# Fitting a minibinder to a Gcp-like domain

The target, a Gcp-like domain-containing protein from Candidatus Uhrbacteria, has the sequence: MFTLLIRAQDIHFFEIGLGQNNFLLQQKREELSPEQLLLCITQALEQWHISQAHISKMIVVTGPGSCTASRMSVTIANTFAYVHHLPLVALSADPQESLIQIWTRALVEPARIVAMPTYTQKPHITFSYS

The starting minibinder, 87 residues long, has the sequence: MSEYARDGRNLVTQLMKLHEWLGVKEPLAFVIEAENPPPEVEKEVREAAEEISEESGFEIDVEVSPDPDDPSITRFTVIVQPKKKNQ

Modelled complex:
Amino acid sequence: MFTLLIRAQDIHFFEIGLGQNNFLLQQKREELSPEQLLLCITQALEQWHISQAHISKMIVVTGPGSCTASRMSVTIANTFAYVHHLPLVALSADPQESLIQIWTRALVEPARIVAMPTYTQKPHITFSYS
Amino acid sequence: MSEYARDGRNLVTQLMKLHEWLGVKEPLAFVIEAENPPPEVEKEVREAAEEISEESGFEIDVEVSPDPDDPSITRFTVIVQPKKKNQ
Repeated sequence: MFTLLIRAQDIHFFEIGLGQNNFLLQQKREELSPEQLLLCITQALEQWHISQAHISKMIVVTGPGSCTASRMSVTIANTFAYVHHLPLVALSADPQESLIQIWTRALVEPARIVAMPTYTQKPHITFSYS
Repeated sequence: MSEYARDGRNLVTQLMKLHEWLGVKEPLAFVIEAENPPPEVEKEVREAAEEISEESGFEIDVEVSPDPDDPSITRFTVIVQPKKKNQ
């Protein structure tokens, strides 16, 4: 069972991590637009031979950074965790922080049901599922 | 087009793709909160939702309500689900 980490603080590239047993095993950095984040995630899982059913935890970086990228990453993480009933860890990160540093901090963060983007300006987007 | 409508359009597109990838049948929803939005924002959000719905296999509903705890906040609830078979 794996943990999936998604990070989209910059509008020009995304990072995706795959971990198991507290170790970050795989990471991928792609230069894509925010609208392609889901495609990037699905391609990474395919490359790593991981199905949706093998993911048991989500980690999402909420920002700071591009509002568009933060909204997209949080939306994907919230929806995936909701549908699969997974624990979700959300944290902000300095854009200079490495993915392994983010992974390490996330290991000790409490899980939540809904992540919120970290904004410096409006608009705010919240999520509700029923 | 307002920032709210643009962000809503992008999120609806992602929810439609997630809906297909996850294989769910239930509606998926998100809420956009706006502080004292100009009157045209609701029209823009509804028009974007209608435009996307006409161009896709998804029904996009928009519900507008005030935040019960903060009267300066307007909530735009956007609900995404596949269109019925008979349409």

The site is largely helical. The binder's first helix runs from a salt bridge with target Arg71, past Met72 and Thr75, to a hydrophobic patch formed by target Leu38, Ile76, Phe80 and Val83. A loop and a strand follow this helix in the binder, and the strand meets the target's C-terminal tail.

All structures and outcomes here are computed predictions, and none comes from an experiment. Each mutant is made from, and compared with, the best design so far, called the baseline. Replacements are always in the binder.

## The helix and its neighboring strand

The first mutant changes alanine 29 to glycine, at a strand position that only grazes target Ser128 and Tyr129. The prediction is essentially unchanged, and alanine stays. Gly29 still brushes Ser128, and the missing methyl group seems to contribute little.

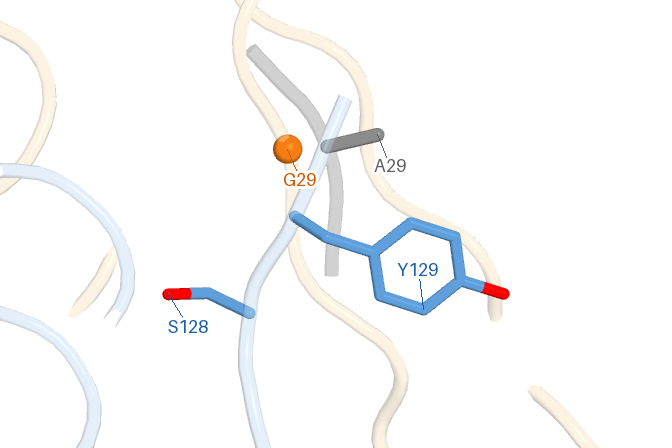
Alanine 29 to glycine near target Ser128 and Tyr129, with the old side chain in gray, the new in orange and target residues in blue. Throughout, dashed lines are the polar contacts of just the one model drawn; only those that persist from model to model count as bonds in the text.

Next comes leucine 11 to isoleucine, in the helix, where leucine rests against target Arg71 and Thr75. This mutant is predicted to bind better and becomes the baseline. Ile11 touches Arg71 and Met72, while binder Leu18 gains target Thr75 and binder Phe30 gains target Ile125. Moving the side-chain branch closer to the backbone may let the surrounding residues fit more closely.

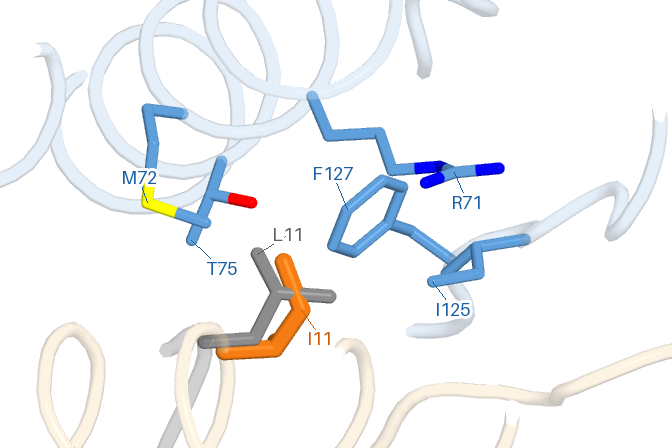
Leucine 11 to isoleucine, with target Arg71, Met72 and Thr75.

Two helix replacements follow, tyrosine 4 to glutamate and tryptophan 21 to tyrosine. Tyr4 touches target Pro123, while Trp21 spans target Leu38, Thr42, Leu45, Gln52 and Phe80. The mutant comes out far behind in the prediction. Glu4 finds no lasting partner, and Tyr21 keeps only Thr42 and Gln52. Uncovering the hydrophobic patch is a likely cost, although the two replacements are not separated.

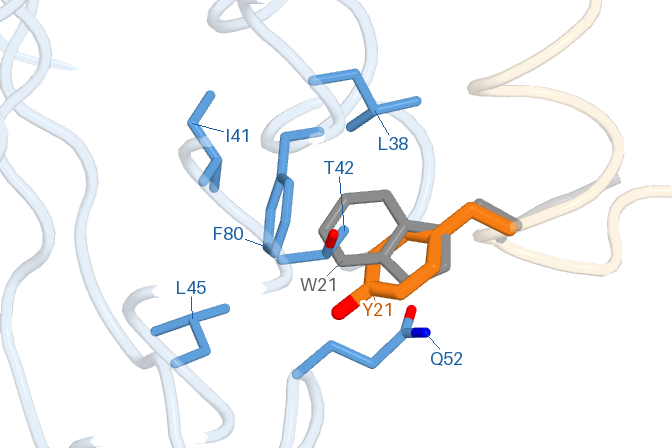
Tryptophan 21 to tyrosine, with target Leu38, Thr42, Leu45, Gln52 and Phe80.

Another mutant combines glutamine 14 to arginine with leucine 28 to arginine. In the helix, Gln14 lies against target Met72, Thr75 and Ile76; in the strand, Leu28 meets target Thr79 and Tyr82. Predicted binding is much worse. No reliable bound arrangement emerges, so new contacts cannot be read, but long charged side chains plausibly suit these uncharged surfaces poorly.

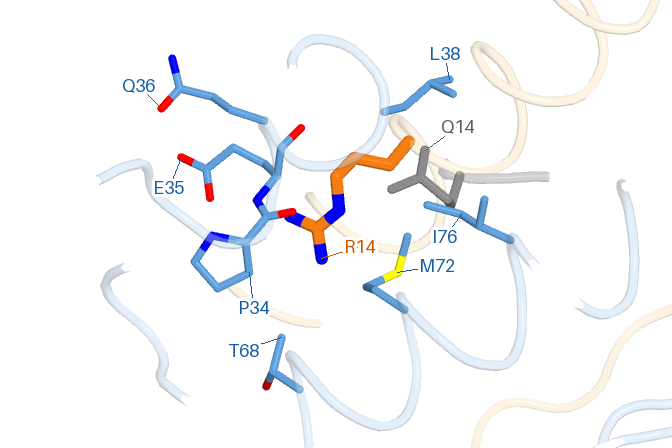
Glutamine 14 to arginine, with target Glu35, Leu38, Met72 and Ile76.

The helix next receives isoleucine 11 to valine and leucine 18 to isoleucine. Ile11 contacts target Arg71 and Met72, and Leu18 sits among target Leu38, Thr75, Ile76 and Thr79. The result is expected to be a weaker binder. Ile18 keeps the same partners, but Val11 trades Met72 for Ile125 and Phe127, and binder Asn10 also leaves Met72. Poorer coverage of that methionine may contribute, though either replacement could be responsible.

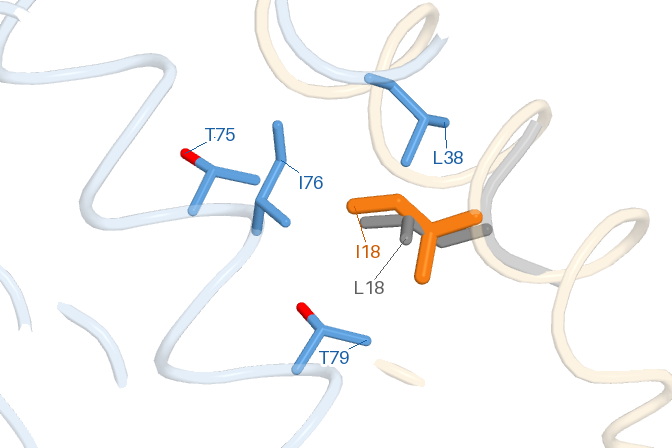
Leucine 18 to isoleucine, with target Leu38, Thr75, Ile76 and Thr79.

In the strand, alanine 29 to tryptophan is paired with phenylalanine 30 to valine. Ala29 skims the target's tail, whereas Phe30 packs against its Ile125 and Phe127. This pair falls behind in the prediction. Trp29 reaches target Ser130, but Val30 only brushes Phe127 and Ser128. Contact with a small polar residue probably compensates poorly for lost aromatic packing.

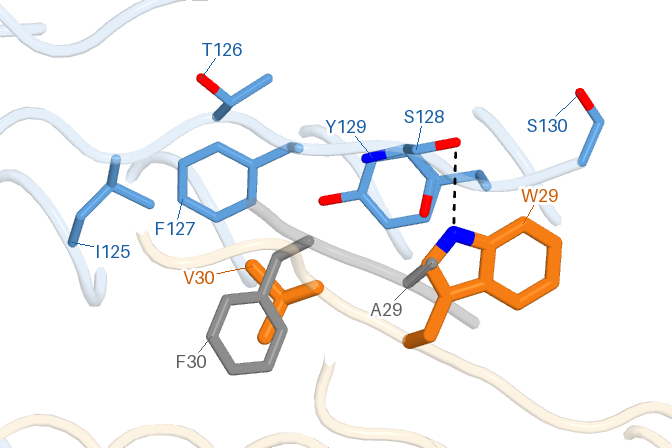
Phenylalanine 30 to valine and alanine 29 to tryptophan, with target Ile125, Phe127, Ser128 and Ser130.

Glutamine 14 to arginine now appears alone, replacing the side chain that touches target Met72, Thr75 and Ile76. It is predicted to bind far worse. Arg14 lies against target Glu35 and Met72, giving up Thr75 and Ile76, and forms no salt bridge with the glutamate. This replacement alone is enough for a large setback, perhaps because arginine is too long and highly charged for the space.

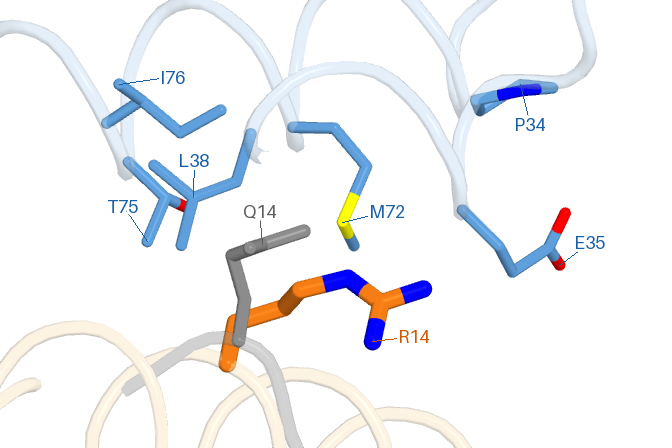
Glutamine 14 to arginine, with target Glu35, Met72, Thr75 and Ile76.

The next mutant carries leucine 18 to phenylalanine and glutamate 35 to aspartate. Leu18 occupies the surface around target Leu38 and Ile76, and the binder's Glu35, in the strand, forms a salt bridge with target Lys122. A much weaker binder is expected. Asp35 preserves the bridge, while Phe18 exchanges target Thr75 for Phe80, and binder Trp21 loses its backbone hydrogen bond to target Gln52. The rigid ring may disturb its neighbors, but its effect is not isolated.

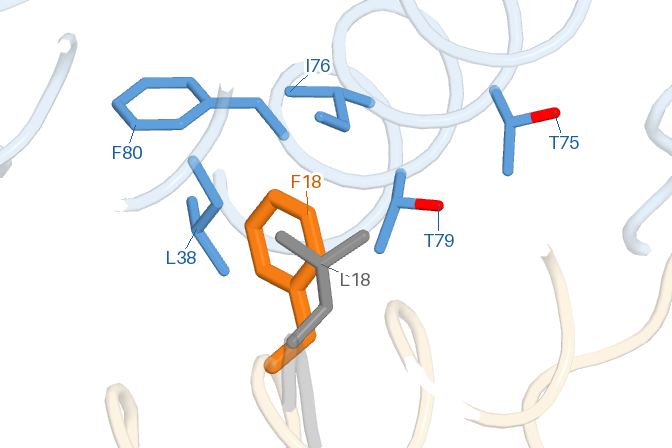
Leucine 18 to phenylalanine, with target Leu38, Thr75, Ile76, Thr79 and Phe80.

## The loop and the helix face

The loop receives valine 24 to methionine and glutamate 26 to asparagine. Val24 touches target Val83, and Glu26 both packs against and hydrogen-bonds to target Tyr82. Predicted binding is worse. Met24 retains Val83, but Asn26 merely grazes target Ser130, and binder Leu28 loses Tyr82 too. The shorter, neutral side chain may be unable to hold that tyrosine.

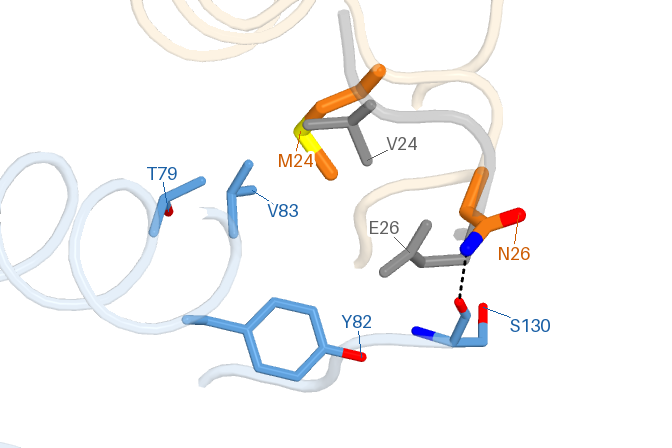
Glutamate 26 to asparagine and valine 24 to methionine, with target Tyr82, Val83 and Ser130.

Larger rings enter with isoleucine 11 to tryptophan and isoleucine 32 to phenylalanine. Ile11 meets target Arg71 and Met72, while Ile32, in the strand, lightly touches target Pro123, His124 and Ile125. The prediction is about level, so the baseline stands. The binder shifts, placing Trp11 on Met72 and Phe32 on Ile125. New packing of binder Phe30 on target Thr75 and Thr79 may offset the lost salt bridge between binder Asp7 and target Arg71.

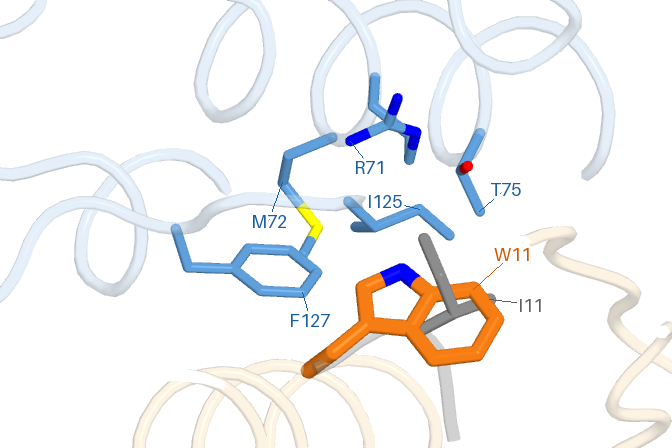
Isoleucine 11 to tryptophan, with target Arg71, Met72, Thr75 and Ile125.

Leucine 18 to histidine is then combined with glutamate 26 to valine. The old residues engage the target's Leu38 and Ile76 patch and its Tyr82, respectively. The prediction puts this mutant far behind, and yields no dependable placement of the binder. Histidine brings polarity to a hydrophobic surface, and valine has no side-chain group for hydrogen bonding; either could matter.

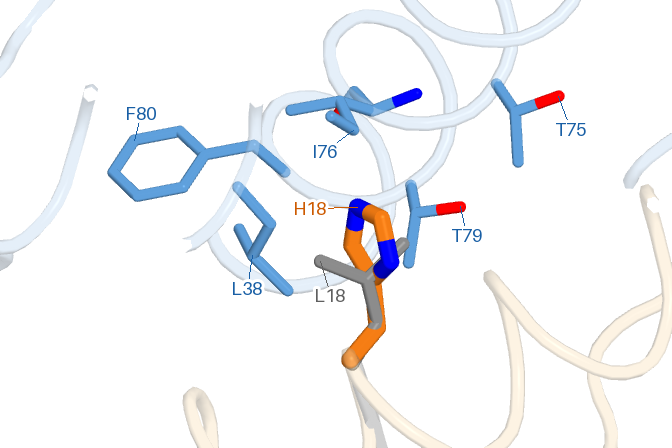
Leucine 18 to histidine, with target Leu38, Ile76, Thr79 and Phe80.

Near the start of the helix come tyrosine 4 to phenylalanine and asparagine 10 to methionine, whose original partners are target Pro123 and Met72. This mutant is predicted to bind worse. The binder moves, putting Phe4 on target Ile125 and Met10 on target Glu35, while binder Phe30 loses Ile125 and Phe127. The added hydrophobicity seems to displace existing packing.

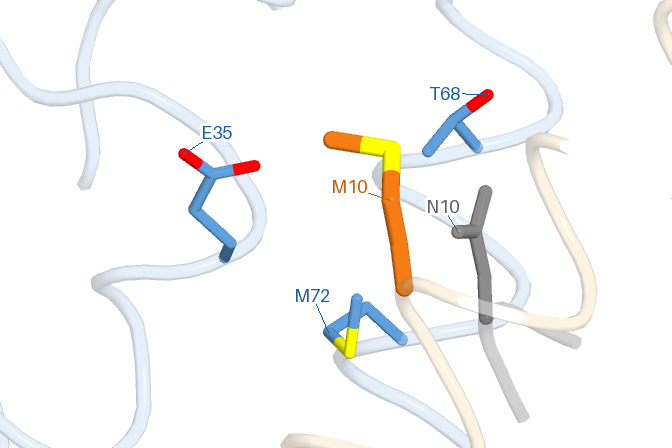
Asparagine 10 to methionine, with target Glu35, Thr68 and Met72.

At the helix's other end, leucine 22 to phenylalanine accompanies valine 24 to leucine. Leu22 touches target Thr79, Phe80 and Val83, and Val24 shares Val83. Predicted binding hardly changes, and neither replacement is kept. Both retain their partners, and Phe22 also reaches target Gln52 and His84. This edge apparently has room for bulk without rewarding it.

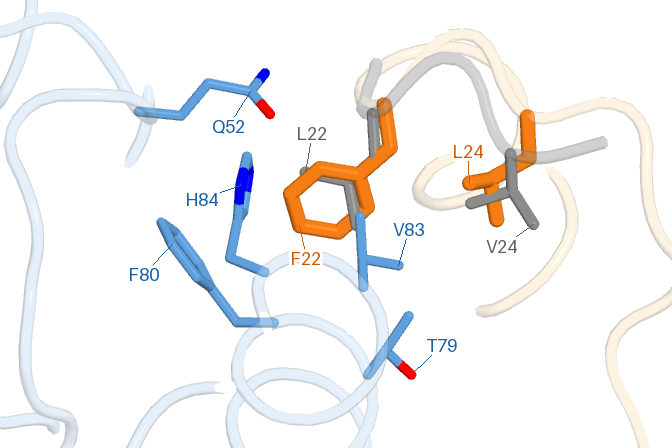
Leucine 22 to phenylalanine and valine 24 to leucine, with target Gln52, Phe80, Val83 and His84.

Glutamine 14 to threonine shortens the residue lying on target Met72, Thr75 and Ile76. The mutant is expected to bind about as well as the baseline, which keeps glutamine. Thr14 loses Met72 but holds the other two, suggesting that a small neutral residue is adequate in this setting.

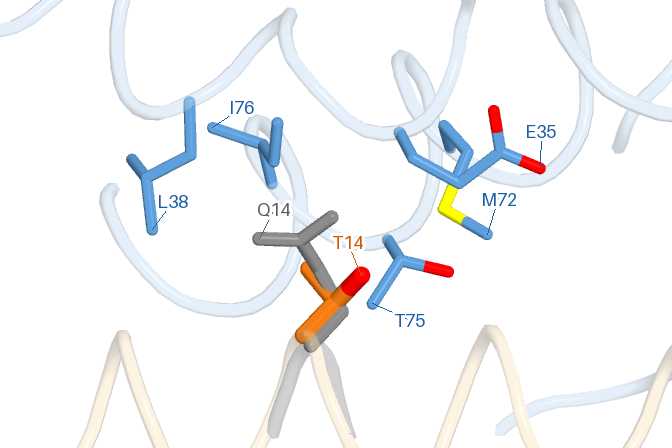
Glutamine 14 to threonine, with target Met72, Thr75 and Ile76.

Proline 27 to serine alters a loop residue with no persistent target contact. It comes out far behind in the prediction. Ser27 grazes target Ser130, and binder Phe30 loses target Ile125, changes too modest to explain the result. Proline restricts backbone motion, so it may help position the strand that follows.

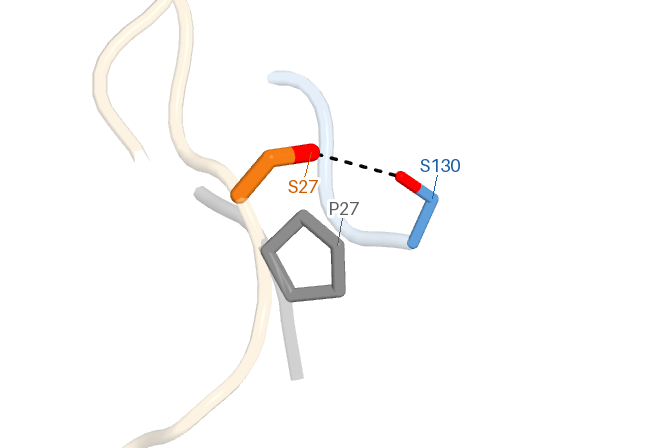
Proline 27 to serine, with target Ser130.

## The two ends of the helix and its center

Tyrosine 4 to aspartate is paired with lysine 25 to serine. Tyr4 rests on target Pro123, while Lys25, in the loop, has no steady partner. The pair comes out ahead in the prediction and becomes the baseline. The binder repositions: Asp4 only brushes target Tyr129, and Ser25 stays free. Binder Ile11, Gln14 and Ala29 gain target Phe127, Glu35 and Lys122, respectively, but the bridge from binder Asp7 to target Arg71 is lost. These contacts offer no clear explanation, and neither replacement can take sole credit.

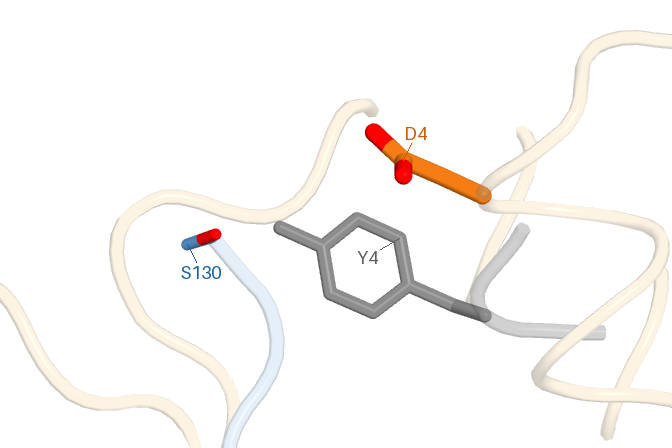
Tyrosine 4 to aspartate, with the old binder laid onto the new pose and target Ser130 shown.

Mid-helix, leucine 15 to valine joins leucine 18 to methionine. Leu15 skims target Thr75, and Leu18 now touches target Leu38, Ile76 and Thr79. This mutant is expected to be a stronger binder, and both replacements pass into the baseline. Val15 remains peripheral, while Met18 adds target Phe80. The binder shifts again, so that its Asp4 forms a salt bridge with target Arg71 and its Asp7 hydrogen-bonds to target Thr68. Phenylalanine also reached Phe80, so any advantage of methionine may lie in its flexibility.

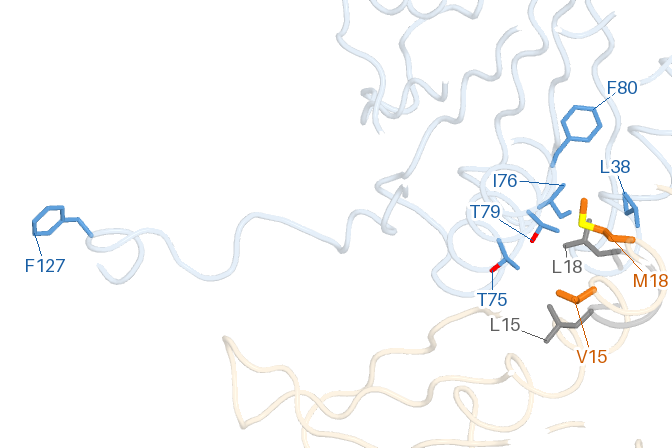
Leucine 18 to methionine and leucine 15 to valine, with target Leu38, Thr75, Ile76, Thr79 and Phe80.

Aspartate 4 to tyrosine, together with valine 24 to alanine, replaces the residues contacting target Arg71 and Val83. Predicted binding is far worse. Ala24 still touches Val83, but Tyr4 returns to target Pro123, and in the shifted complex binder Asp7 loses target Thr68. Disruption of this polar cluster is a plausible cause, although the smaller loop residue may contribute.

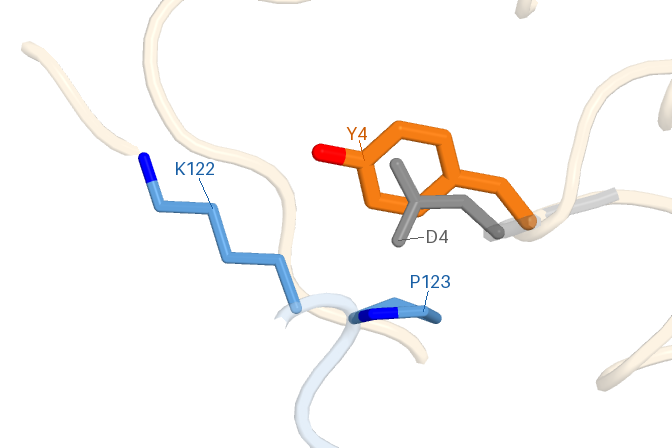
Aspartate 4 to tyrosine, with the old binder laid onto the new pose and target Lys122 and Pro123 shown.

Glycine 8 to alanine is combined with glutamine 14 to threonine. Gly8, in the helix, has no regular partner, whereas Gln14 now hydrogen-bonds to the backbone of target Glu35 and touches Met72. The mutant is predicted to bind worse. Ala8 makes no lasting contact, Thr14 lies on target Thr75 and Ile76, and the binder shifts, breaking the Asp4 bridge to target Arg71 and the Asp7 bond to target Thr68. Threonine was tolerated earlier, so either glutamine matters more in this arrangement or the alanine is costly.

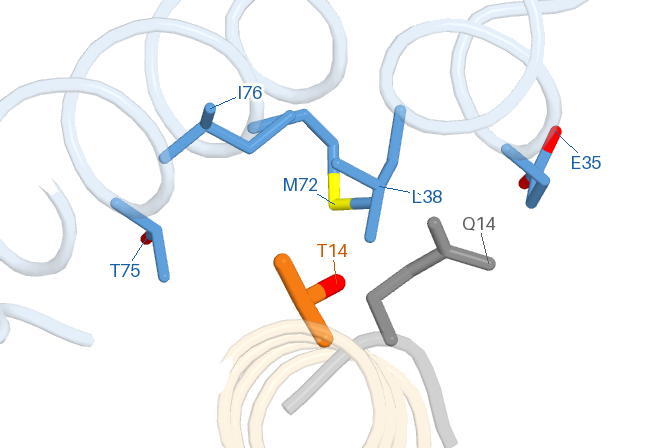
Glutamine 14 to threonine, with target Glu35, Met72, Thr75 and Ile76.

## What the target favors

The best design carries Asp4, Ile11, Val15, Met18 and Ser25. It has a confidently modeled interface and is predicted to bind far better than the starting design. Its sequence is: MSEDARDGRNIVTQVMKMHEWLGVSEPLAFVIEAENPPPEVEKEVREAAEEISEESGFEIDVEVSPDPDDPSITRFTVIVQPKKKNQ

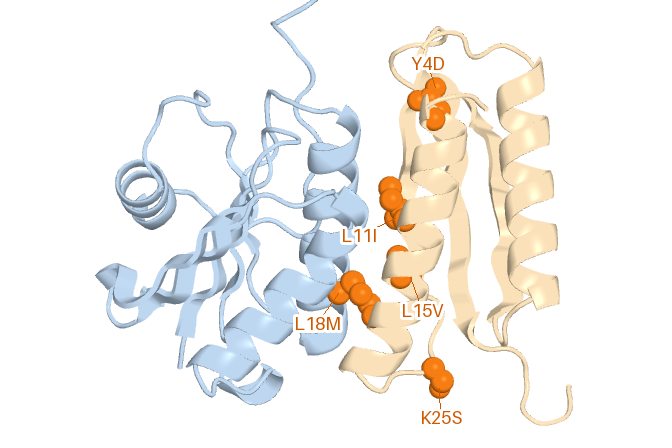
The final complex, with the target in pale blue, the binder in pale orange and side chains that differ from the start as orange spheres.

The predictions favor a helix with an acidic beginning and a hydrophobic end. Binder Asp4 and Asp7 pair with target Arg71, while binder Glu3 and Asp7 hydrogen-bond to target Thr68. In the middle, isoleucine at position 11 covers target Arg71, Met72 and Thr75, and the neutral amides of binder Asn10 and Gln14 hydrogen-bond to target Glu35. The patch around target Leu38 and Phe80 appears to suit a flexible hydrophobic residue at 18 and tryptophan at 21, with binder Leu22 and Val24 covering target Val83. Beyond the helix, the predictions favor keeping binder Glu26 and Leu28 against target Tyr82, proline at 27 and an aromatic ring at 30.

The clearest replacements to avoid, each tested alone, are arginine at 14 and serine at 27. Paired replacements also caution against rings at 18, a smaller residue at 21 or 30, and loss of the acid at 4 or 26. Extra bulk around 22 and 24 brings no predicted gain.